Target, cobyrinic acid a,c-diamide synthase from Alphaproteobacteria: MTAKTVAIAQQKGGAGKTTIAVQLGVAWALAGYRVAMLDVDPQGSMSAWHGLRKTAGTVPALFVGDIPGWKLSTEIDRLKNDYDVLLLDTPPHAETDARVAVRAASLILVPLQPSPVDLWATKPTLELAKREKGAALLLLNRAPARGKLLDHVRARISEEGLPLARTVLGNRSAFAASMMEGKGVVETHPKSAAATEIQELAEEIGAILTLTRRQAAE

Starting nanobody: QVQLQESGGGLVQAGGSLRLSCAASGSTDSILVMGWYRQAPGKEREFVAAISNDDITNYRDSVKGRFTISRDNAKNTVYLQMNSLKPEDTAVYYCAAFVIIGSRQELYWGQGTQVTVSS

A model of the two together, with the target as the first chain:
């Protein structure tokens, strides 16, 4: 079995791409999956987070690679037999490296905030995924606890037949707080709503991808 | 886009206390978390404490119960109350701010303030 590749992709602003990638990668690693994380975004936010984690000596250690898009296929081929899941933190949609990452992915996770403007802004990413024959999945992030706008956006997604994750991530400052420590929220605040949401997402995506864990040698 | 100014460092006897302050300026509405790191000579920079705009706090295990991070109502200044100081707390303490700008997540650093704990 070779690794499944998940790309976190967004067109623009505020959707929390790197945070989601980090939180999901940590959650899977703690669940016993072999996780490789690939920072394809020139901004290097995931790599910066990894630097904090390494300095802290946090266990488990995680593999993070700083990979330009032109090397991505080669690096995936190199890693696919040693890992269960590869997580890609991608550059903005308009960049060439985003197209390469989308083409390589088993699933393209597209975060958005629950507003009509943010839903409209996902369309270029969804079109790119369709053109590359990839499976895309929308993820509501930074959702308020309640509100008519959340309900409206859910209804619009359903009416358009767009694939939407069942898990919704709230607007939780705990995600950002864990990032400052070089950790994920499941490590810093394991009983929090944020940790519960990320674990539910990890389970949901894992089921979609039929992820398998490395078995202990007997 | 965010500037951080630390103050309050100095020399203190073991068992003593210091209070560090960090004032943020610039694009402060984009700050989600502020906190403190420290770096002792010959060692790597390490996390100390952080506080979010919703008052969620994190502490390094070795300072838990001795250090308290807080912020004022303006959300532009954070404090680190350091009690029961030990010589191993000696380091340059750096303020840090975690911000989201568009699709990017960035960590901004202050210039640091020296804390020296003598036995």
């Amino acid at each position: 079995m070779t690794a499944k590749t998940v790309a976190i992709a967004q067109q623009k602003g505020g959707a929390g791409k790197t945070t989601i990638a980090v939180q999901l990668g940590v959650a899977w690693a703690l669940a016993g999956y072999r996780v490789a994380m690939l920072d394809v975004d020139p901004q290097g936010s995931m790599s910066a987070w990894h630097g904090l984690r390494k300095t802290a000596g946090t266990v488990p250690a995680l593999f993070v690679g700083d990979i330009p898009g032109w090397k991505l296929s080669t690096e995936i081929d190199r890693l696919k037999n040693d890992y269960d899941v590869l997580l890609l933190d991608t550059p903005p949609h308009a960049e060439t490296d985003a197209r390469v990452a989308v083409r390589a992915a088993s699933l393209i996770l597209v975060p958005l905030q629950p507003s009509p403007v943010d839903l409209w802004a996902t369309k270029p990413t969804l079109e790119l995924a369709k053109r590359e024959k990839g499976a895309a999945l929308l993820l509501l992030n930074r959702a308020p606890a309640r509100g008519k706008l959340l309900d409206h956006v859910r209804a619009r997604i359903s009416e358009e037949g767009l694939p939407l994750a069942r898990t919704v991530l709230g607007n939780r400052s705990a995600f950002a707080a864990s990032m400052m420590e070089g950790k994920g929220v499941v490590e810093t605040h394991p009983k929090s709503a944020a940790a519960t949401e990320i674990q539910e997402l990890a389970e949901e995506i894992g089921a979609i991808l039929t992820l398998t864990r490395r078995q202990a040698a007997e | 886009q965010v500037q951080l100014q630390e103050s309050g460092g100095g020399l203190v006897q073991a068992g003593g206390s210091l209070r560090l302050s960090c004032a943020a300026s610039g694009s402060t509405d984009s700050i989600l978390v502020m906190g403190w790191y420290r770096q002792a000579p010959g060692k790597e920079r390490e996390f100390v404490a952080a506080i979010s705009n919703d008052d969620i706090t994190n502490y390094r295990d070795s300072v838990k119960g001795r250090f308290t991070i807080s912020r004022d109502n303006a959300k532009n200044t954070v404090y680190l109350q350091m009690n029961s100081l030990k010589p191993e707390d000696t380091a340059v303490y750096y303020c840090a701010a975690f911000v989201i700008i568009g699709s990017r997540q960035e960590l901004y650093w202050g210039q640091g303030t020296q804390v020296t704990v003598s036995s």

The site has two parts. The nanobody's CDR1, CDR2 and framework cover a largely helical surface that includes target S173, A176, M180 and E181, while CDR3 reaches toward target G14, T18, T19, Q43 and S45. All structures and binding effects described here are computed, not measured. Numbering is sequential along each chain and follows no antibody scheme. Each step alters the template, the best nanobody so far.

## Step 1: Q105E

In CDR3, Q105 rests against target T18 and hydrogen-bonds to T19 and, through its own backbone, S45. With glutamate, predicted affinity increases greatly, and the variant becomes the template. E105 keeps these contacts, meets target G16 and adds hydrogen bonds to the backbone of K17, T18 and T19. Backbone NH groups at the start of this helix probably form a cradle suited to an anion.

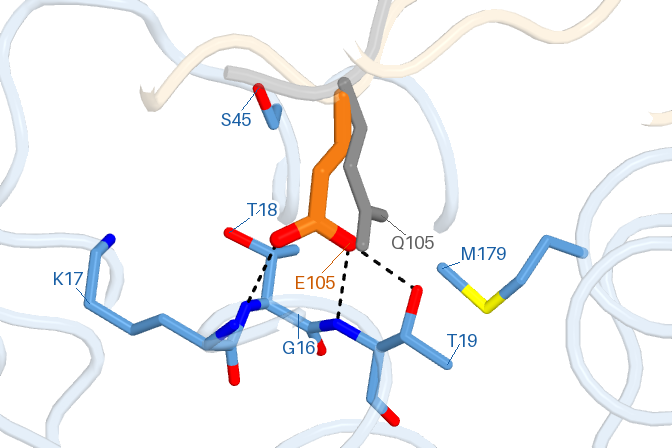
Q105E beside target G16 to T19 and S45, with the old side chain gray, the new one orange and target residues blue. Only one of the repeated predictions is pictured each time, with dashes for its possible hydrogen bonds; the text goes by what most predictions agree on, which may be fewer bonds.

## Step 2: E105T

Threonine replaces the glutamate held by target K17 to T19. Predicted affinity decreases sharply. Only the backbone bond to target S45 survives at this position, suggesting that a short, neutral side chain cannot engage the cradle.

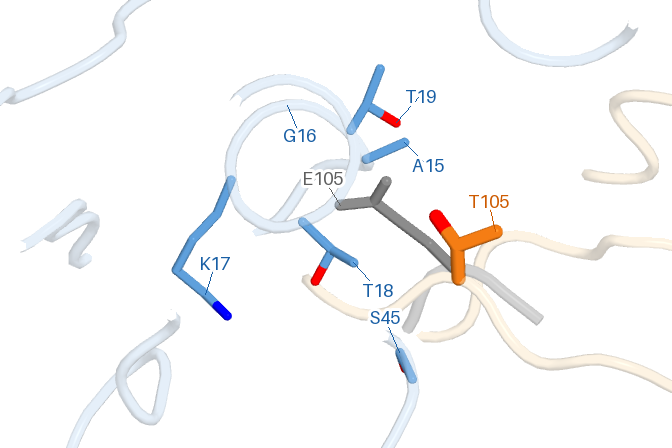
E105T with target A15 to T19 and S45.

## Step 3: D54T and E105H

D54 in CDR2 lies against target S173, and E105 occupies the cradle. The pair of substitutions is expected to hurt badly. No reliable binding pose emerges, so neither new contacts nor each substitution's share can be assigned.

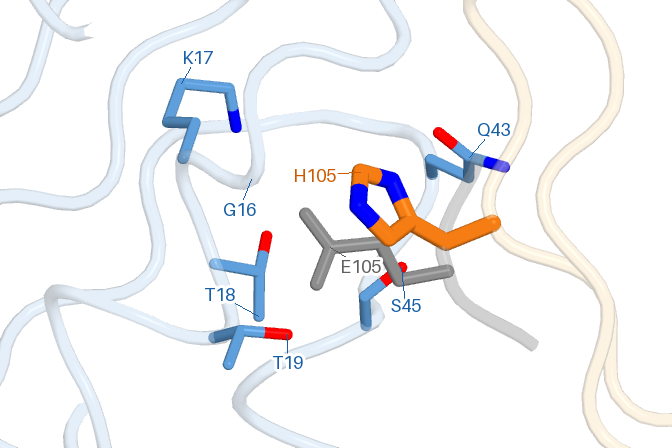
E105H with target G16 to T19, Q43 and S45.

## Step 4: I100G and E106A

In CDR3, I100 only grazes target G14 and R142, as E106 does target Q43. Predicted affinity increases, and both substitutions enter the template. The new residues also make little contact, but binder S103 gains a backbone hydrogen bond with target G14, and binder R104 gains a salt bridge to target D41 and contact with P92. Some CDR1 and CDR2 contacts lapse. Smaller side chains may let the loop settle differently, though this step cannot separate their effects.

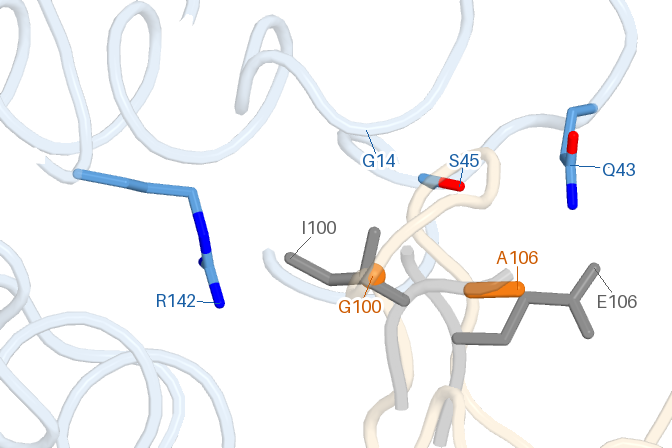
I100G and E106A with target G14, Q43, S45 and R142.

## Step 5: T28I and E105Q

T28 in CDR1 has no steady partner, whereas E105 bonds to target K17 to T19. A large decrease in predicted affinity follows, with no dependable pose. Loss of the carboxylate is the likely cause, given step 1, but T28I is not tested alone.

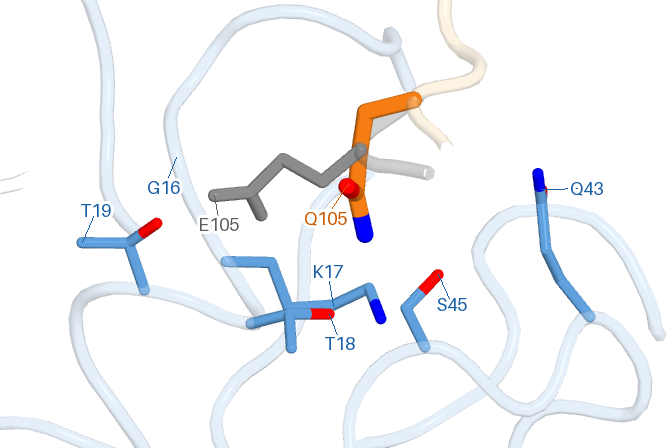
E105Q, overlaid on the earlier design's pose, with target G16 to T19, Q43 and S45.

## Step 6: I101Y and L107M

In CDR3, I101 brushes target R142, and L107 sits against target L52 and M180. Predicted affinity is essentially unchanged, and the template stays. Y101 remains peripheral, while M107 keeps only target M180, which binder F47 now also meets. These hydrophobic exchanges may roughly cancel.

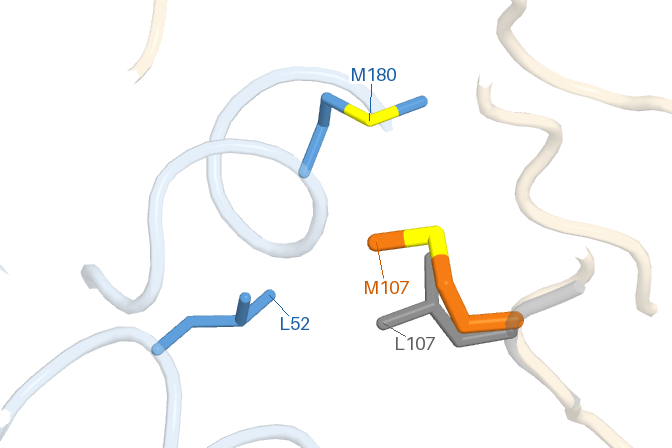
L107M with target L52 and M180.

## Step 7: E105Q

The glutamate bonded to target K17 to T19 returns to glutamine, with nothing else altered. This is expected to hurt severely, and the pose becomes uncertain. The side chains are similar in size, which points to charge and hydrogen-bond acceptance as the deciding properties.

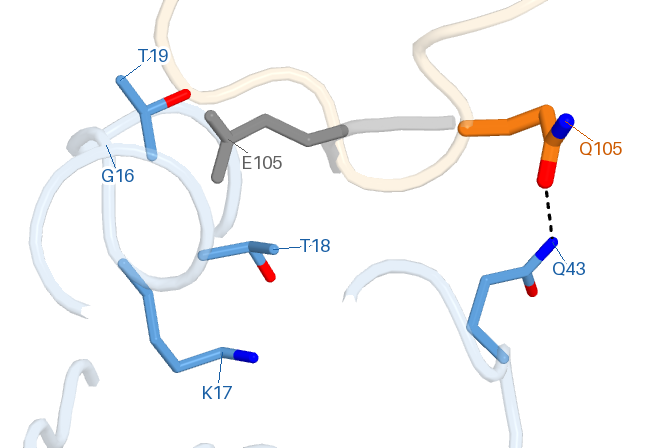
E105Q with target G16 to T19 and Q43.

## Step 8: R104D and E105Y

R104 pairs with target D41 and contacts Q43 and P92, while E105 fills the cradle. Predicted affinity decreases. D104 hydrogen-bonds to target T18 but approaches the like charges of D41 and D89. Y105 lies against target T18, S45 and M179 and bonds to S45, leaving the cradle's backbone unengaged. Repulsion and lost bonds probably outweigh the new contacts.

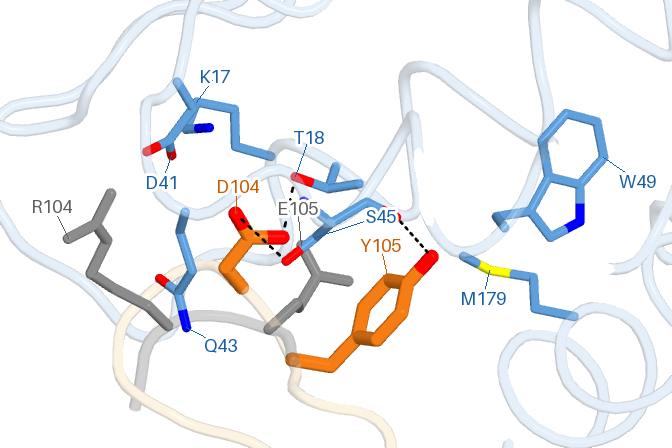
R104D and E105Y with target T18, D41, Q43, S45 and M179.

## Step 9: I56S

I56 in CDR2 makes only glancing contact with target S173. Serine is expected to help, and it is carried forward. S56 hydrogen-bonds to target S173, although binder N58 loses its bond to target E181. A small hydroxyl group seems to suit this polar partner better than a branched hydrocarbon.

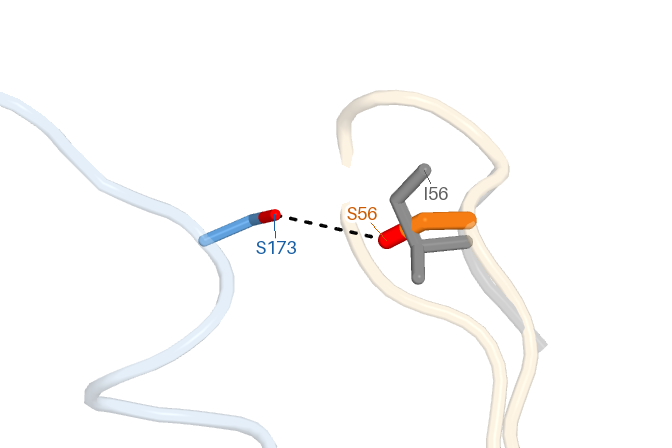
I56S with target S173.

## Step 10: A106S

A106 sits at the fringe of target Q43 and S45. With serine, predicted affinity decreases. Local contact stays marginal, but binder G100, S103 and E105 lose hydrogen bonds to target R142, G14 and K17, respectively. The cost appears to come through the seating of the loop.

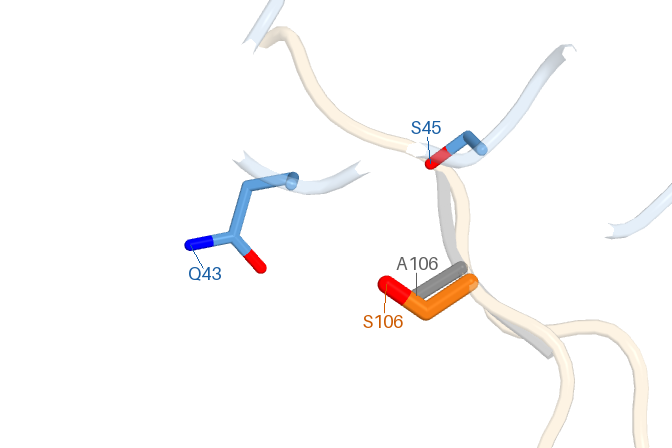
A106S with target Q43 and S45.

## Step 11: G100D and E105D

The backbone of G100 bonds to target R142, and E105 sits in the cradle. Together, the aspartates decrease predicted affinity greatly. D100 forms a salt bridge with target R142, but D105 keeps only the bonds to target T19 and S45. Aspartate, one methylene shorter than glutamate, probably cannot reach the cradle's backbone, though G100D may share the blame.

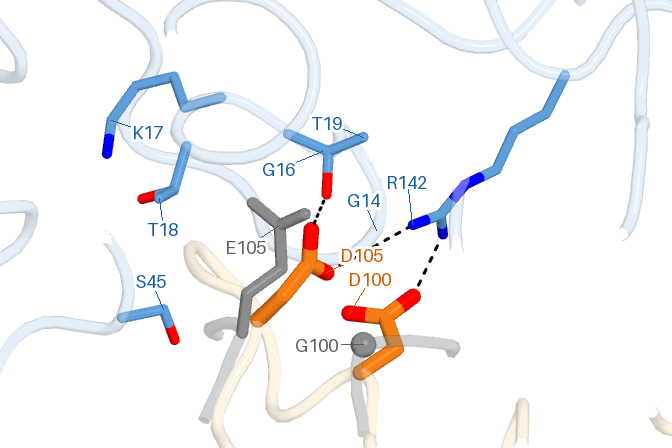
G100D and E105D with target G14, G16 to T19, S45 and R142.

## Step 12: A97W

A97, at the base of CDR3, scarcely reaches target M180. Tryptophan is expected to hurt. It makes no closer contact, and despite gains elsewhere, the loop loses the same hydrogen bonds as in step 10. Its bulk may displace CDR3.

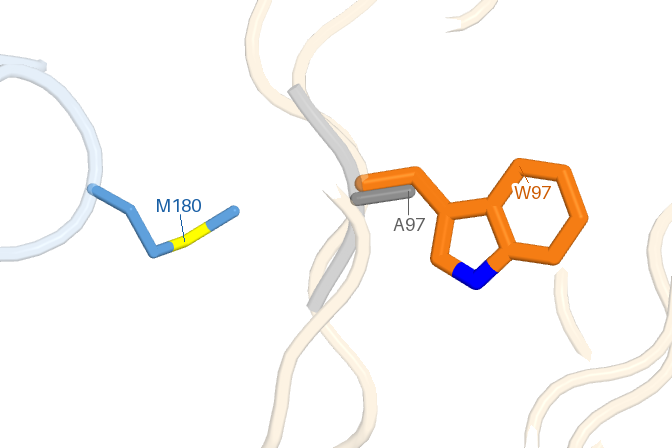
A97W with target M180.

## Step 13: G100I

Isoleucine returns in place of the glycine whose backbone bonds to target R142. Predicted affinity decreases. That bond disappears, I100 merely skims target G14, and the backbone bond to G14 shifts from binder S103 to G102. Glycine thus contributes in its own right, perhaps by permitting a conformation that isoleucine resists.

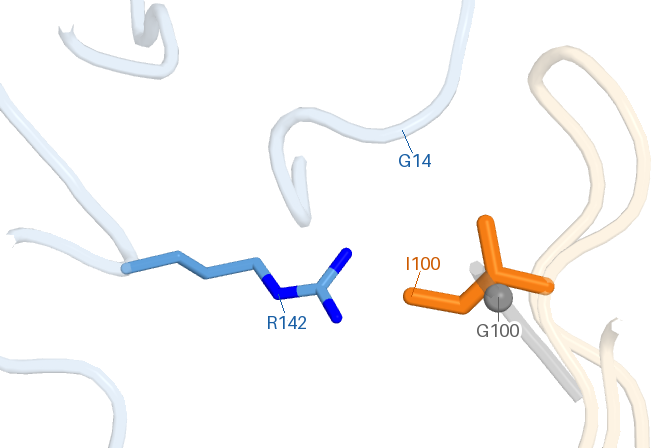
G100I with target G14 and R142.

## Step 14: E105H

Histidine, now alone, replaces the glutamate bonded to target K17 to T19. The expected harm is large, and the binder cannot be placed reliably. A mostly neutral ring is presumably a poor stand-in for a carboxylate.

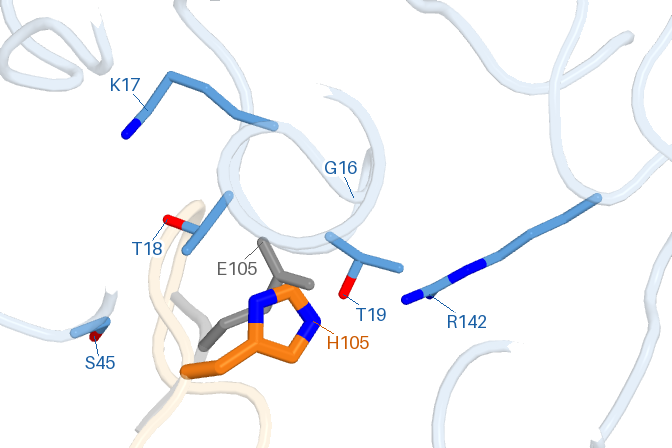
E105H with target G16 to T19, S45 and R142.

## Step 15: R104Q

R104 forms a salt bridge with target D41 and lies along Q43 and P92. Glutamine leaves predicted affinity about level, so the template keeps arginine. Q104 hydrogen-bonds to target D41, suggesting that a neutral donor can serve here.

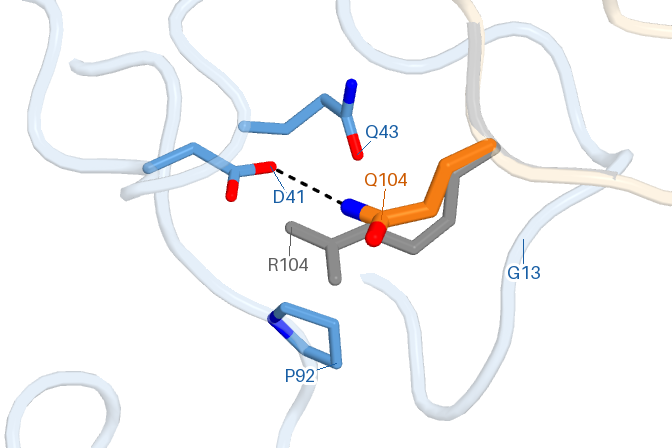
R104Q with target G13, D41, Q43 and P92.

## Step 16: E105Q

In the template carrying S56, glutamine again replaces the glutamate held by target K17 to T19. Predicted affinity decreases steeply, with no trustworthy pose. The added CDR2 hydrogen bond apparently cannot compensate for the missing charge.

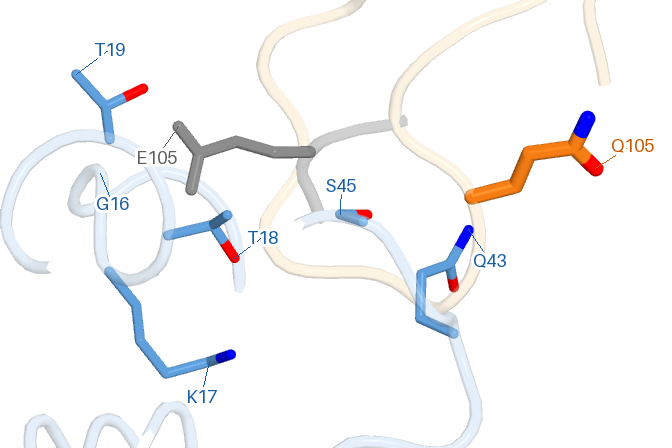
E105Q, superimposed on the earlier design's pose, with target G16 to T19, Q43 and S45.

## What the target favors

The best design carries I56S, I100G, Q105E and E106A. Its interface is modelled with confidence, and its predicted affinity is far above that of the start.

Final nanobody: QVQLQESGGGLVQAGGSLRLSCAASGSTDSILVMGWYRQAPGKEREFVAAISNDDSTNYRDSVKGRFTISRDNAKNTVYLQMNSLKPEDTAVYYCAAFVGIGSREALYWGQGTQVTVSS

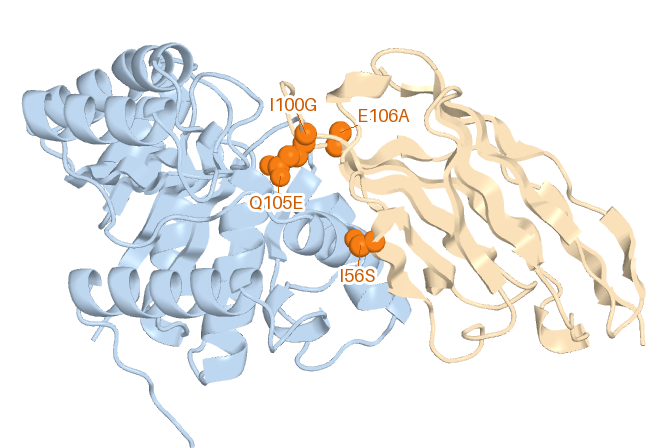
The final complex, with the target pale blue, the binder pale orange and side chains that differ from the start as orange spheres.

Above all, the predictions favor glutamate at binder position 105, which appears to have both the charge and the reach for the backbone of target K17 to T19. Around it, they favor glycine at 100 and alanine at 97 and 106, probably because these help seat CDR3. Position 104 accepts arginine or glutamine opposite target D41, and serine at 56 joins binder D54 in bonding to target S173. Binder L32, V33, Y37, F98, L107 and W109 supply hydrophobic cover for target L52, A176, M179 and M180, although most of these positions go untested.

The predictions argue against neutral replacements at 105 and against W97, I100 and S106, which carry a cost despite hardly meeting the target. Aspartate at 104 or 105 also looks unfavorable, though that evidence comes only from paired substitutions.